Side-chain replacements in a minibinder against a thioredoxin domain-containing protein

Target, thioredoxin domain-containing protein: MGNRLIEFYGTECVHCREVDPLIEKLEKEEGVKITRLEVWHNSENAALMDKLDRDEKGQTFCGGVPFFYNEKTGKKLCGTTSYEKIKKWALGG

Starting binder: GYSMREMERIIEEFVRELRRYKREHGSVTSRIKDEYLEIFRRKYNLTDDEYRMLKFINYEELQ

Folding the sequences together gives this model.
């Protein structure tokens, strides 16, 4: 596993665009980089999301975009959320 | 394939079916979602991209 902070998104996904300003703010204020991987039109990224979007029992965790995965901690977020939750996901333990 | 406007209507139908199922049965398991995905894939002859739009839609957050 790498150390990326990943947002899985879809090009035409309206709610994915709603989090864009929160991601920009996080990158600026905390000096981190969010890797954005498109899954509606990219089969390799979709396969990666399928692999990571699982709970310990192998069931789907989120099932849709936006979906956030922290490669360092294994923490996940599902859907649109607050800046504070995104920041905690990215920086917290 | 479908235009984005047509695809939006297909997505809305898919979401309505899953939300109805959840109201009627209490939950939508991965297996049930997969069944609806295949029904829609065949019904609309979806391309791989269009299929992924349904597969990775957050149906509880639509909107």
């Amino acid at each position: 596993m790498g150390n990326r902070l990943i947002e899985f998104y879809g090009t035409e996904c309206v709610h994915c665009r709603e989090v864009d300003p929160l991601i920009e703010k996080l990158e600026k204020e905390e000096g981190v980089k969010i890797t954005r991987l498109e899954v509606w039109h990219n089969s390799e990224n979709a396969a990666l999301m399928d692999k990571l979007d699982r709970d310990e029992k192998g069931q789907t965790f989120c099932g849709g975009v936006p979906f956030f995965y922290n490669e360092k901690t294994g923490k996940k977020l599902c859907g649109t959320t607050s800046y504070e939750k995104i920041k905690k996901w990215a920086l917290g333990g | 394939g479908y235009s984005m406007r047509e695809m939006e209507r297909i997505i809305e139908e898919f979401v309505r079916e899953l939300r109805r199922y959840k109201r009627e049965h209490g939950s939508v398991t991965s297996r049930i979602k997969d069944e609806y995905l295949e029904i829609f894939r065949r019904k609309y002859n979806l391309t791989d991209d269009e299929y992924r739009m349904l597969k990775f839609i957050n149906y509880e957050e639509l909107q």

Every structure and binding outcome here comes from a computed prediction of the interface, not from a measurement.

Trial 1. Assume M53L+F56A is introduced into the starting binder, the first parent sequence. Is binding predicted to drop?

Prediction: Yes, sharply. In the parent sequence, binder M53 rests on target W40, while binder F56 nestles among target V39, A46, M49 and D50. The variant cannot be placed reliably on the target. Losing the aromatic ring plausibly leaves a hydrophobic gap, although M53L may also contribute.

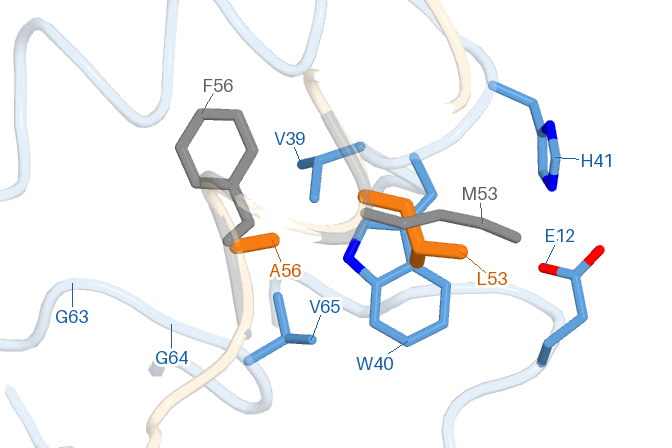
M53L+F56A laid onto the parent's pose near target V39, W40 and V65, with old side chains gray, new ones orange and target residues blue. In every panel, a dashed line is a polar contact in that particular model; the discussion ignores those that don't recur across predictions.

Trial 2. What does F56Y+I57H do to target engagement?

Prediction: Probably little, so the parent sequence stays. Binder Y56 keeps the phenylalanine's contacts and adds hydrogen bonds to target D50 and W40. Binder H57 only grazes target W40, and binder E61 loses its hydrogen bonds to target T80, so gains and losses may cancel.

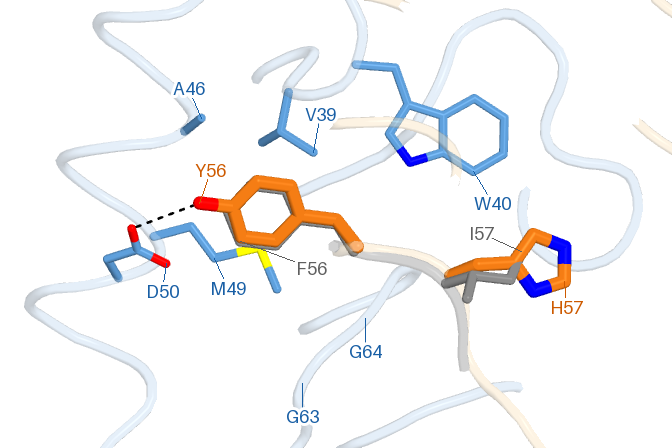
F56Y+I57H beside target V39, W40, A46, M49 and D50.

Trial 3. Could M4N+S30H+E61Q boost binding?

Prediction: No, it likely reduces binding greatly. Binder N4 loses the methionine's contact with target E12, and binder H30 trades a hydrogen bond to target T60 for packing against T60 and C62. Binder Q61 still bonds to target T80 and also reaches H15, but binder I57 leaves target W40. No single replacement can be blamed.

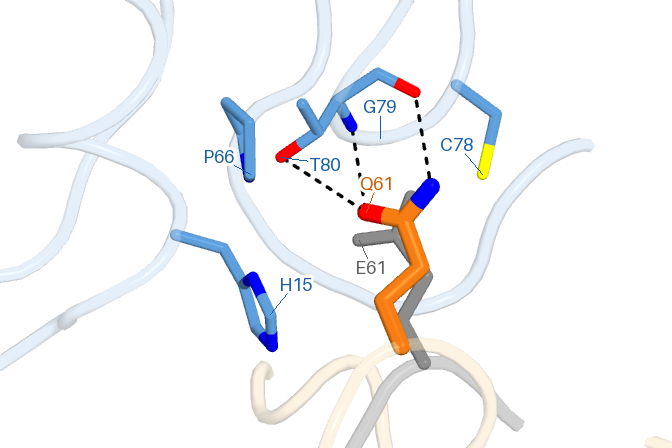
E61Q beside target H15, G79 and T80.

Trial 4. If the D49L+R52Y+F56L variant were made, would it lose its grip?

Prediction: Yes, its grip is expected to loosen greatly. In the parent sequence, binder D49 hydrogen-bonds to target H41, and binder R52 to the backbone of target W40. Both polar groups are replaced, along with the ring of binder F56, and no convincing bound arrangement emerges.

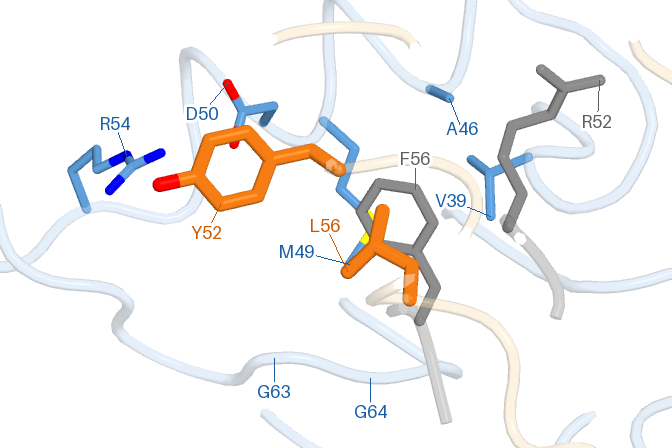
R52Y+F56L with target V39, A46, M49 and D50.

Trial 5. Assume M53Y+K55Q is introduced. Is binding predicted to drop?

Prediction: Yes, steeply. A bulky ring replaces the flexible methionine against target W40, and neutral glutamine cannot reproduce the salt bridge from binder K55 to target D50. Either could explain why the variant has no dependable placement.

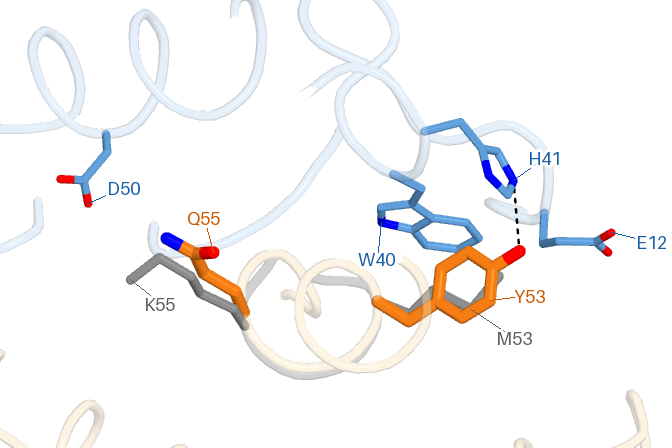
M53Y+K55Q with target W40, H41 and D50.

Trial 6. What is the consequence of D49M+I57N+E61R for engagement?

Prediction: Probably no real change, and the parent sequence is retained. Binder M49 touches target H41 without the former hydrogen bond, and binder R61 gives up target G79 and T80. New backbone hydrogen bonds, including one from binder N57 to target G63, may compensate.

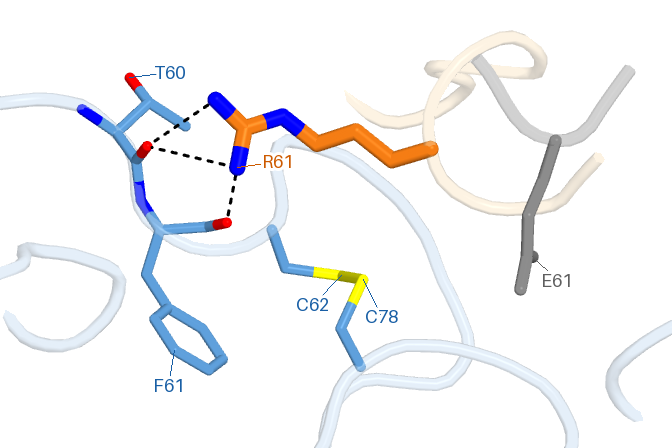
E61R, with the old binder laid onto the new pose, near target T60, C62 and C78.

Trial 7. Could N58R+L62V strengthen binding?

Prediction: Yes, it likely does, and this variant becomes the parent sequence. Where binder N58 touches only target G64, R58 lies along target C62, G64, V65, C78 and G79 and hydrogen-bonds to the V65 backbone. Binder position 62 has no lasting contact either way, so arginine's reach is the likelier cause, though it is not tested alone.

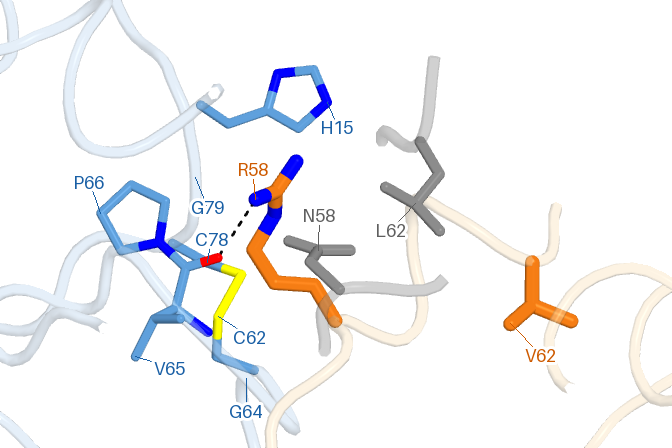
N58R+L62V with target C62, G64, V65, C78 and G79.

Trial 8. Would the R52M+R58T variant lose its grip on the target?

Prediction: Yes, its modelled grip loosens severely. The two binder arginines hydrogen-bond to the target backbone, R52 now at V39 and W40, and R58 at V65. Methionine's side chain cannot donate such bonds and threonine is probably too short, consistent with a complex too uncertain to interpret.

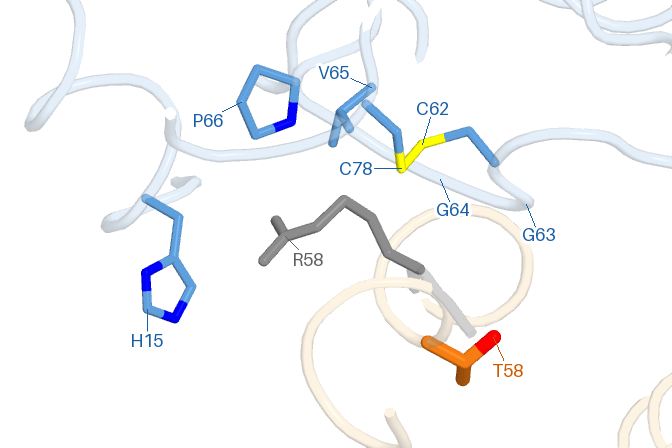
R58T laid onto the parent's pose near target C62, V65 and C78.

Trial 9. Assume I11K+E60A is introduced. Is binding predicted to fall?

Prediction: No, it is predicted to rise, and both replacements join the parent sequence. Binder position 11 makes no persistent target contact before or after. Binder E60 merely brushes target C78, G79 and T80, and A60 holds none of them. The contacts do not explain this gain.

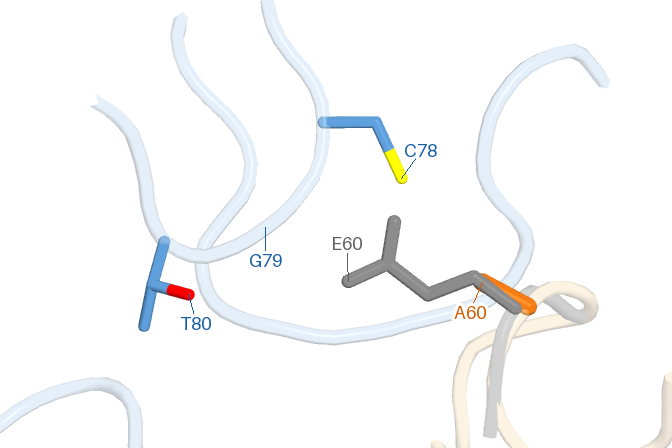
E60A near target C78, G79 and T80.

Trial 10. How does E12R+R58G in the binder affect engagement?

Prediction: Probably much weaker engagement. Binder E12 has no stable target contact to lose, whereas glycine removes the whole side chain that spans target C62, V65 and C78, and may make the loop floppier. That points to R58G, although there is no trustworthy complex to inspect.

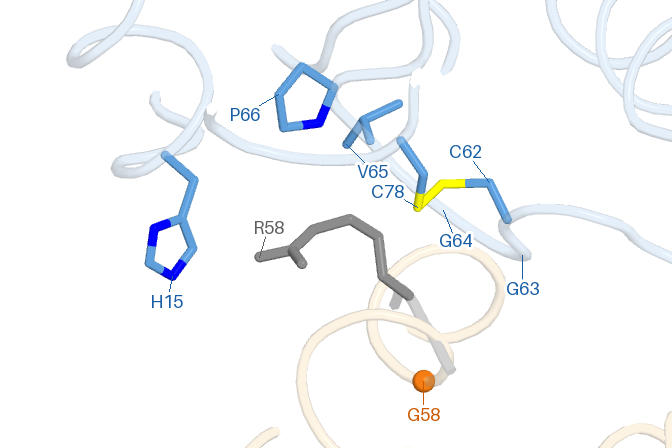
R58G laid onto the parent's pose near target C62, G64, V65 and C78.

Trial 11. Could R52S+Y59Q boost binding?

Prediction: No, it likely cuts binding sharply. Serine is probably too short to reach the backbone of target V39 and W40 as binder R52 does, and glutamine lacks the ring of binder Y59, which sits against target T60 and G63. The variant's position on the target is unresolved.

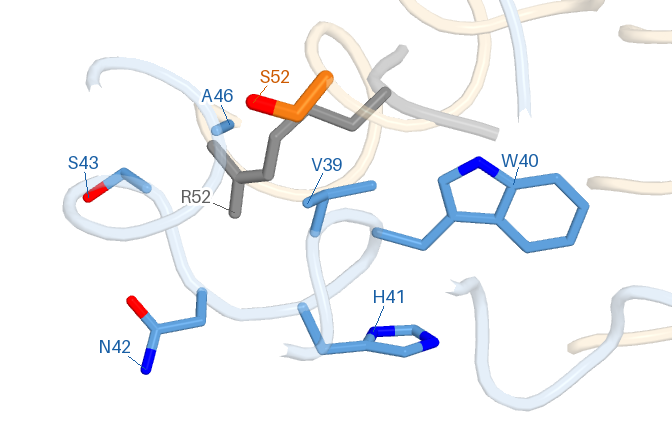
R52S with target V39, W40 and S43.

Trial 12. If K33R+M53L+K55M were made, would the binder lose its grip?

Prediction: Yes, a far looser grip is expected. In the parent sequence, binder K33 bonds to the backbone of target G63, binder M53 meets target W40, and binder K55 pairs with target D50. Methionine cannot keep that charge pairing, but with all three changed and no reliable complex, the cause stays open.

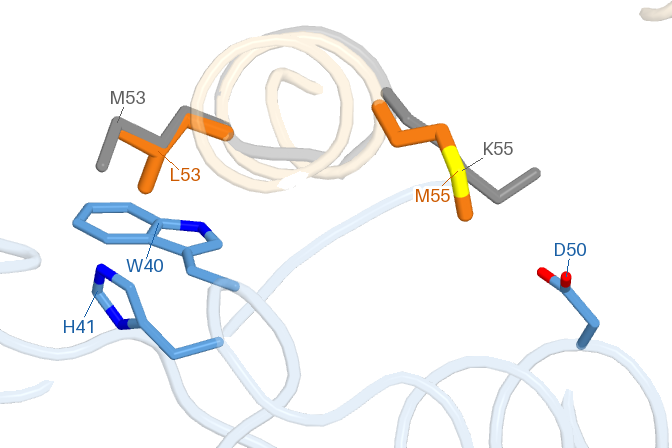
M53L+K55M laid onto the parent's pose near target W40, H41 and D50.

Trial 13. Assume I57S+V62L is introduced. Is binding predicted to drop?

Prediction: Yes, it is predicted to drop. Binder position 57 skims target G63 and G64 either way, and binder position 62 remains without a steady partner. Binder S30 gains hydrogen bonds, but binder R52, F56 and R58 lose contacts with target V39, G64 and C62, respectively. This suggests an indirect effect through loop shape.

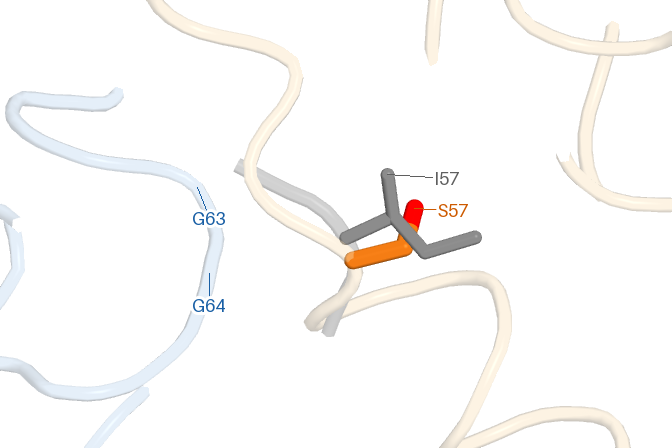
I57S beside target G63 and G64.

Trial 14. What does D49S+Y59F+Q63N mean for engagement?

Prediction: Probably stronger engagement, and the variant becomes the parent sequence. Binder S49 still touches target H41. Binder F59 keeps the packing against target T60 and G63 and the backbone bond to C62, so the tyrosine hydroxyl appears dispensable. Binder position 63 has no lasting contact. These unchanged contacts leave the gain unexplained.

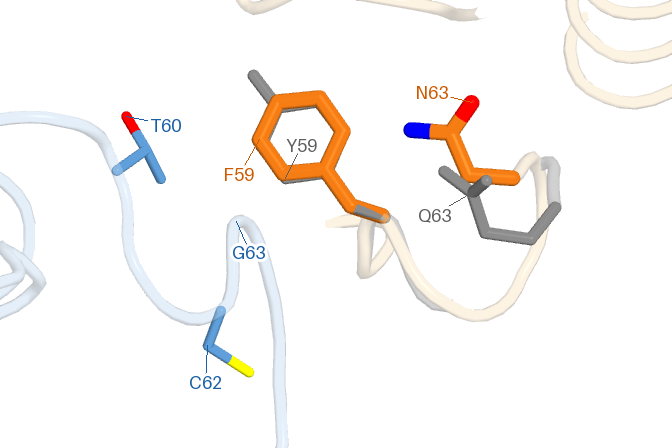
Y59F+Q63N with target T60, C62 and G63.

Trial 15. Could S49D+I57L improve binding?

Prediction: No, it likely reduces binding greatly. Binder D49 gains a hydrogen bond to target H41 and binder L57 a backbone bond to target G63, while binder F56 exchanges packing against target G64 and V65 for W40. That shift may outweigh the new bonds. Earlier parent sequences carry D49, which casts suspicion on I57L without isolating it.

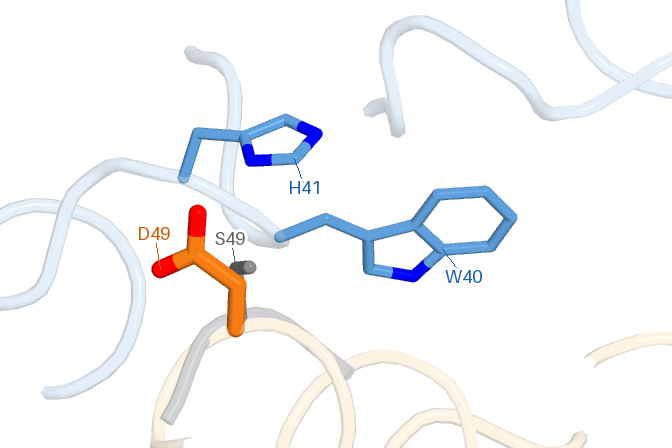
S49D beside target W40 and H41.

Trial 16. Would M53Q+I57R loosen the binder's grip?

Prediction: Yes, the computed grip is far weaker. Polar glutamine probably suits the ring face of target W40 less well than methionine, and arginine puts a long, charged side chain near target G63 and G64. No credible bound structure is available to separate these effects.

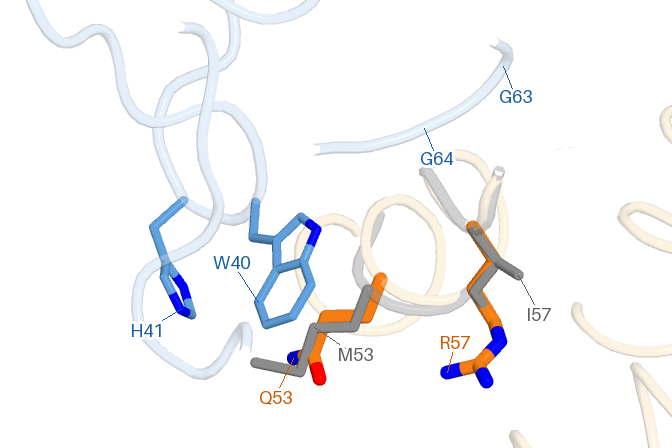
M53Q+I57R with target W40, H41, G63 and G64.

Trial 17. Assume R52M+F56K is introduced. Is binding predicted to decline?

Prediction: Yes, by a wide margin. The binder gives up the arginine that bonds to target V39 and W40, and lysine brings a charge to the hydrophobic patch of target V39, A46, M49 and V65. Both plausibly contribute to the lack of a well-defined complex.

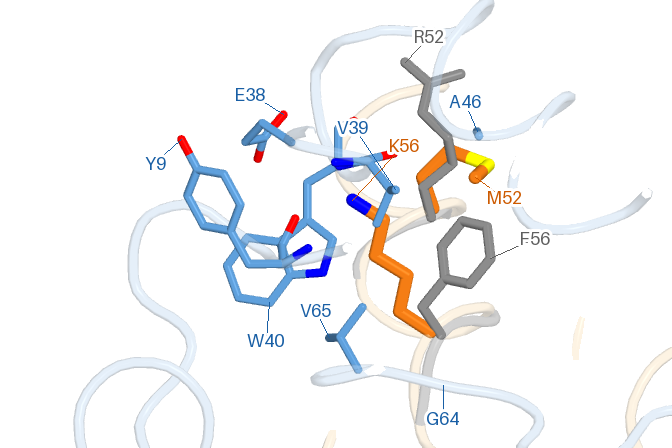
R52M+F56K laid onto the parent's pose near target V39, W40, A46 and V65.

The best design is the parent sequence from trial 14, carrying I11K+D49S+N58R+Y59F+E60A+L62V+Q63N. It is predicted to bind far better than the starting binder, with a confidently modelled interface.

Final binder: GYSMREMERIKEEFVRELRRYKREHGSVTSRIKDEYLEIFRRKYNLTDSEYRMLKFIRFAEVN

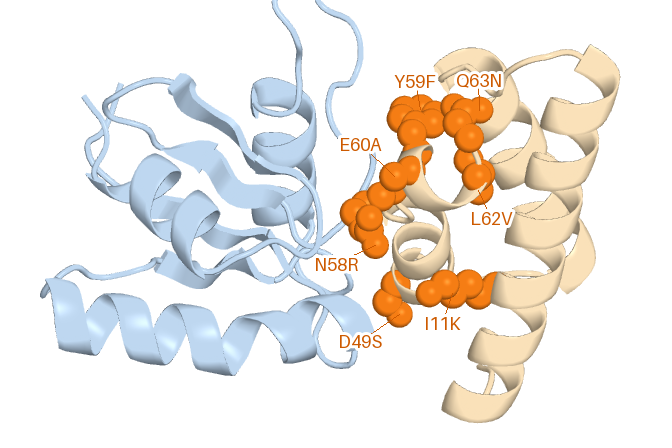
The whole final complex, with the target pale blue, the binder pale orange and side chains that differ from the start as orange spheres.

The predictions favor an interface carried by the binder's third helix and the loop after it. They favor an aromatic ring at binder position 56 against target V39, A46 and M49, and arginines at binder positions 52 and 58, long enough to pack against the target while bonding to its backbone. Binder M53 against target W40, binder K55 opposite target D50, and a ring at binder position 59 beside target T60 complete the pattern.

The predictions disfavor shrinking or charging binder F56, replacing either arginine, and disturbing binder M53 or K55, although each lesson rests on combined replacements. They also counsel care at binder I57 despite its slight contact, and against accepting extra hydrogen bonds at the expense of the central packing.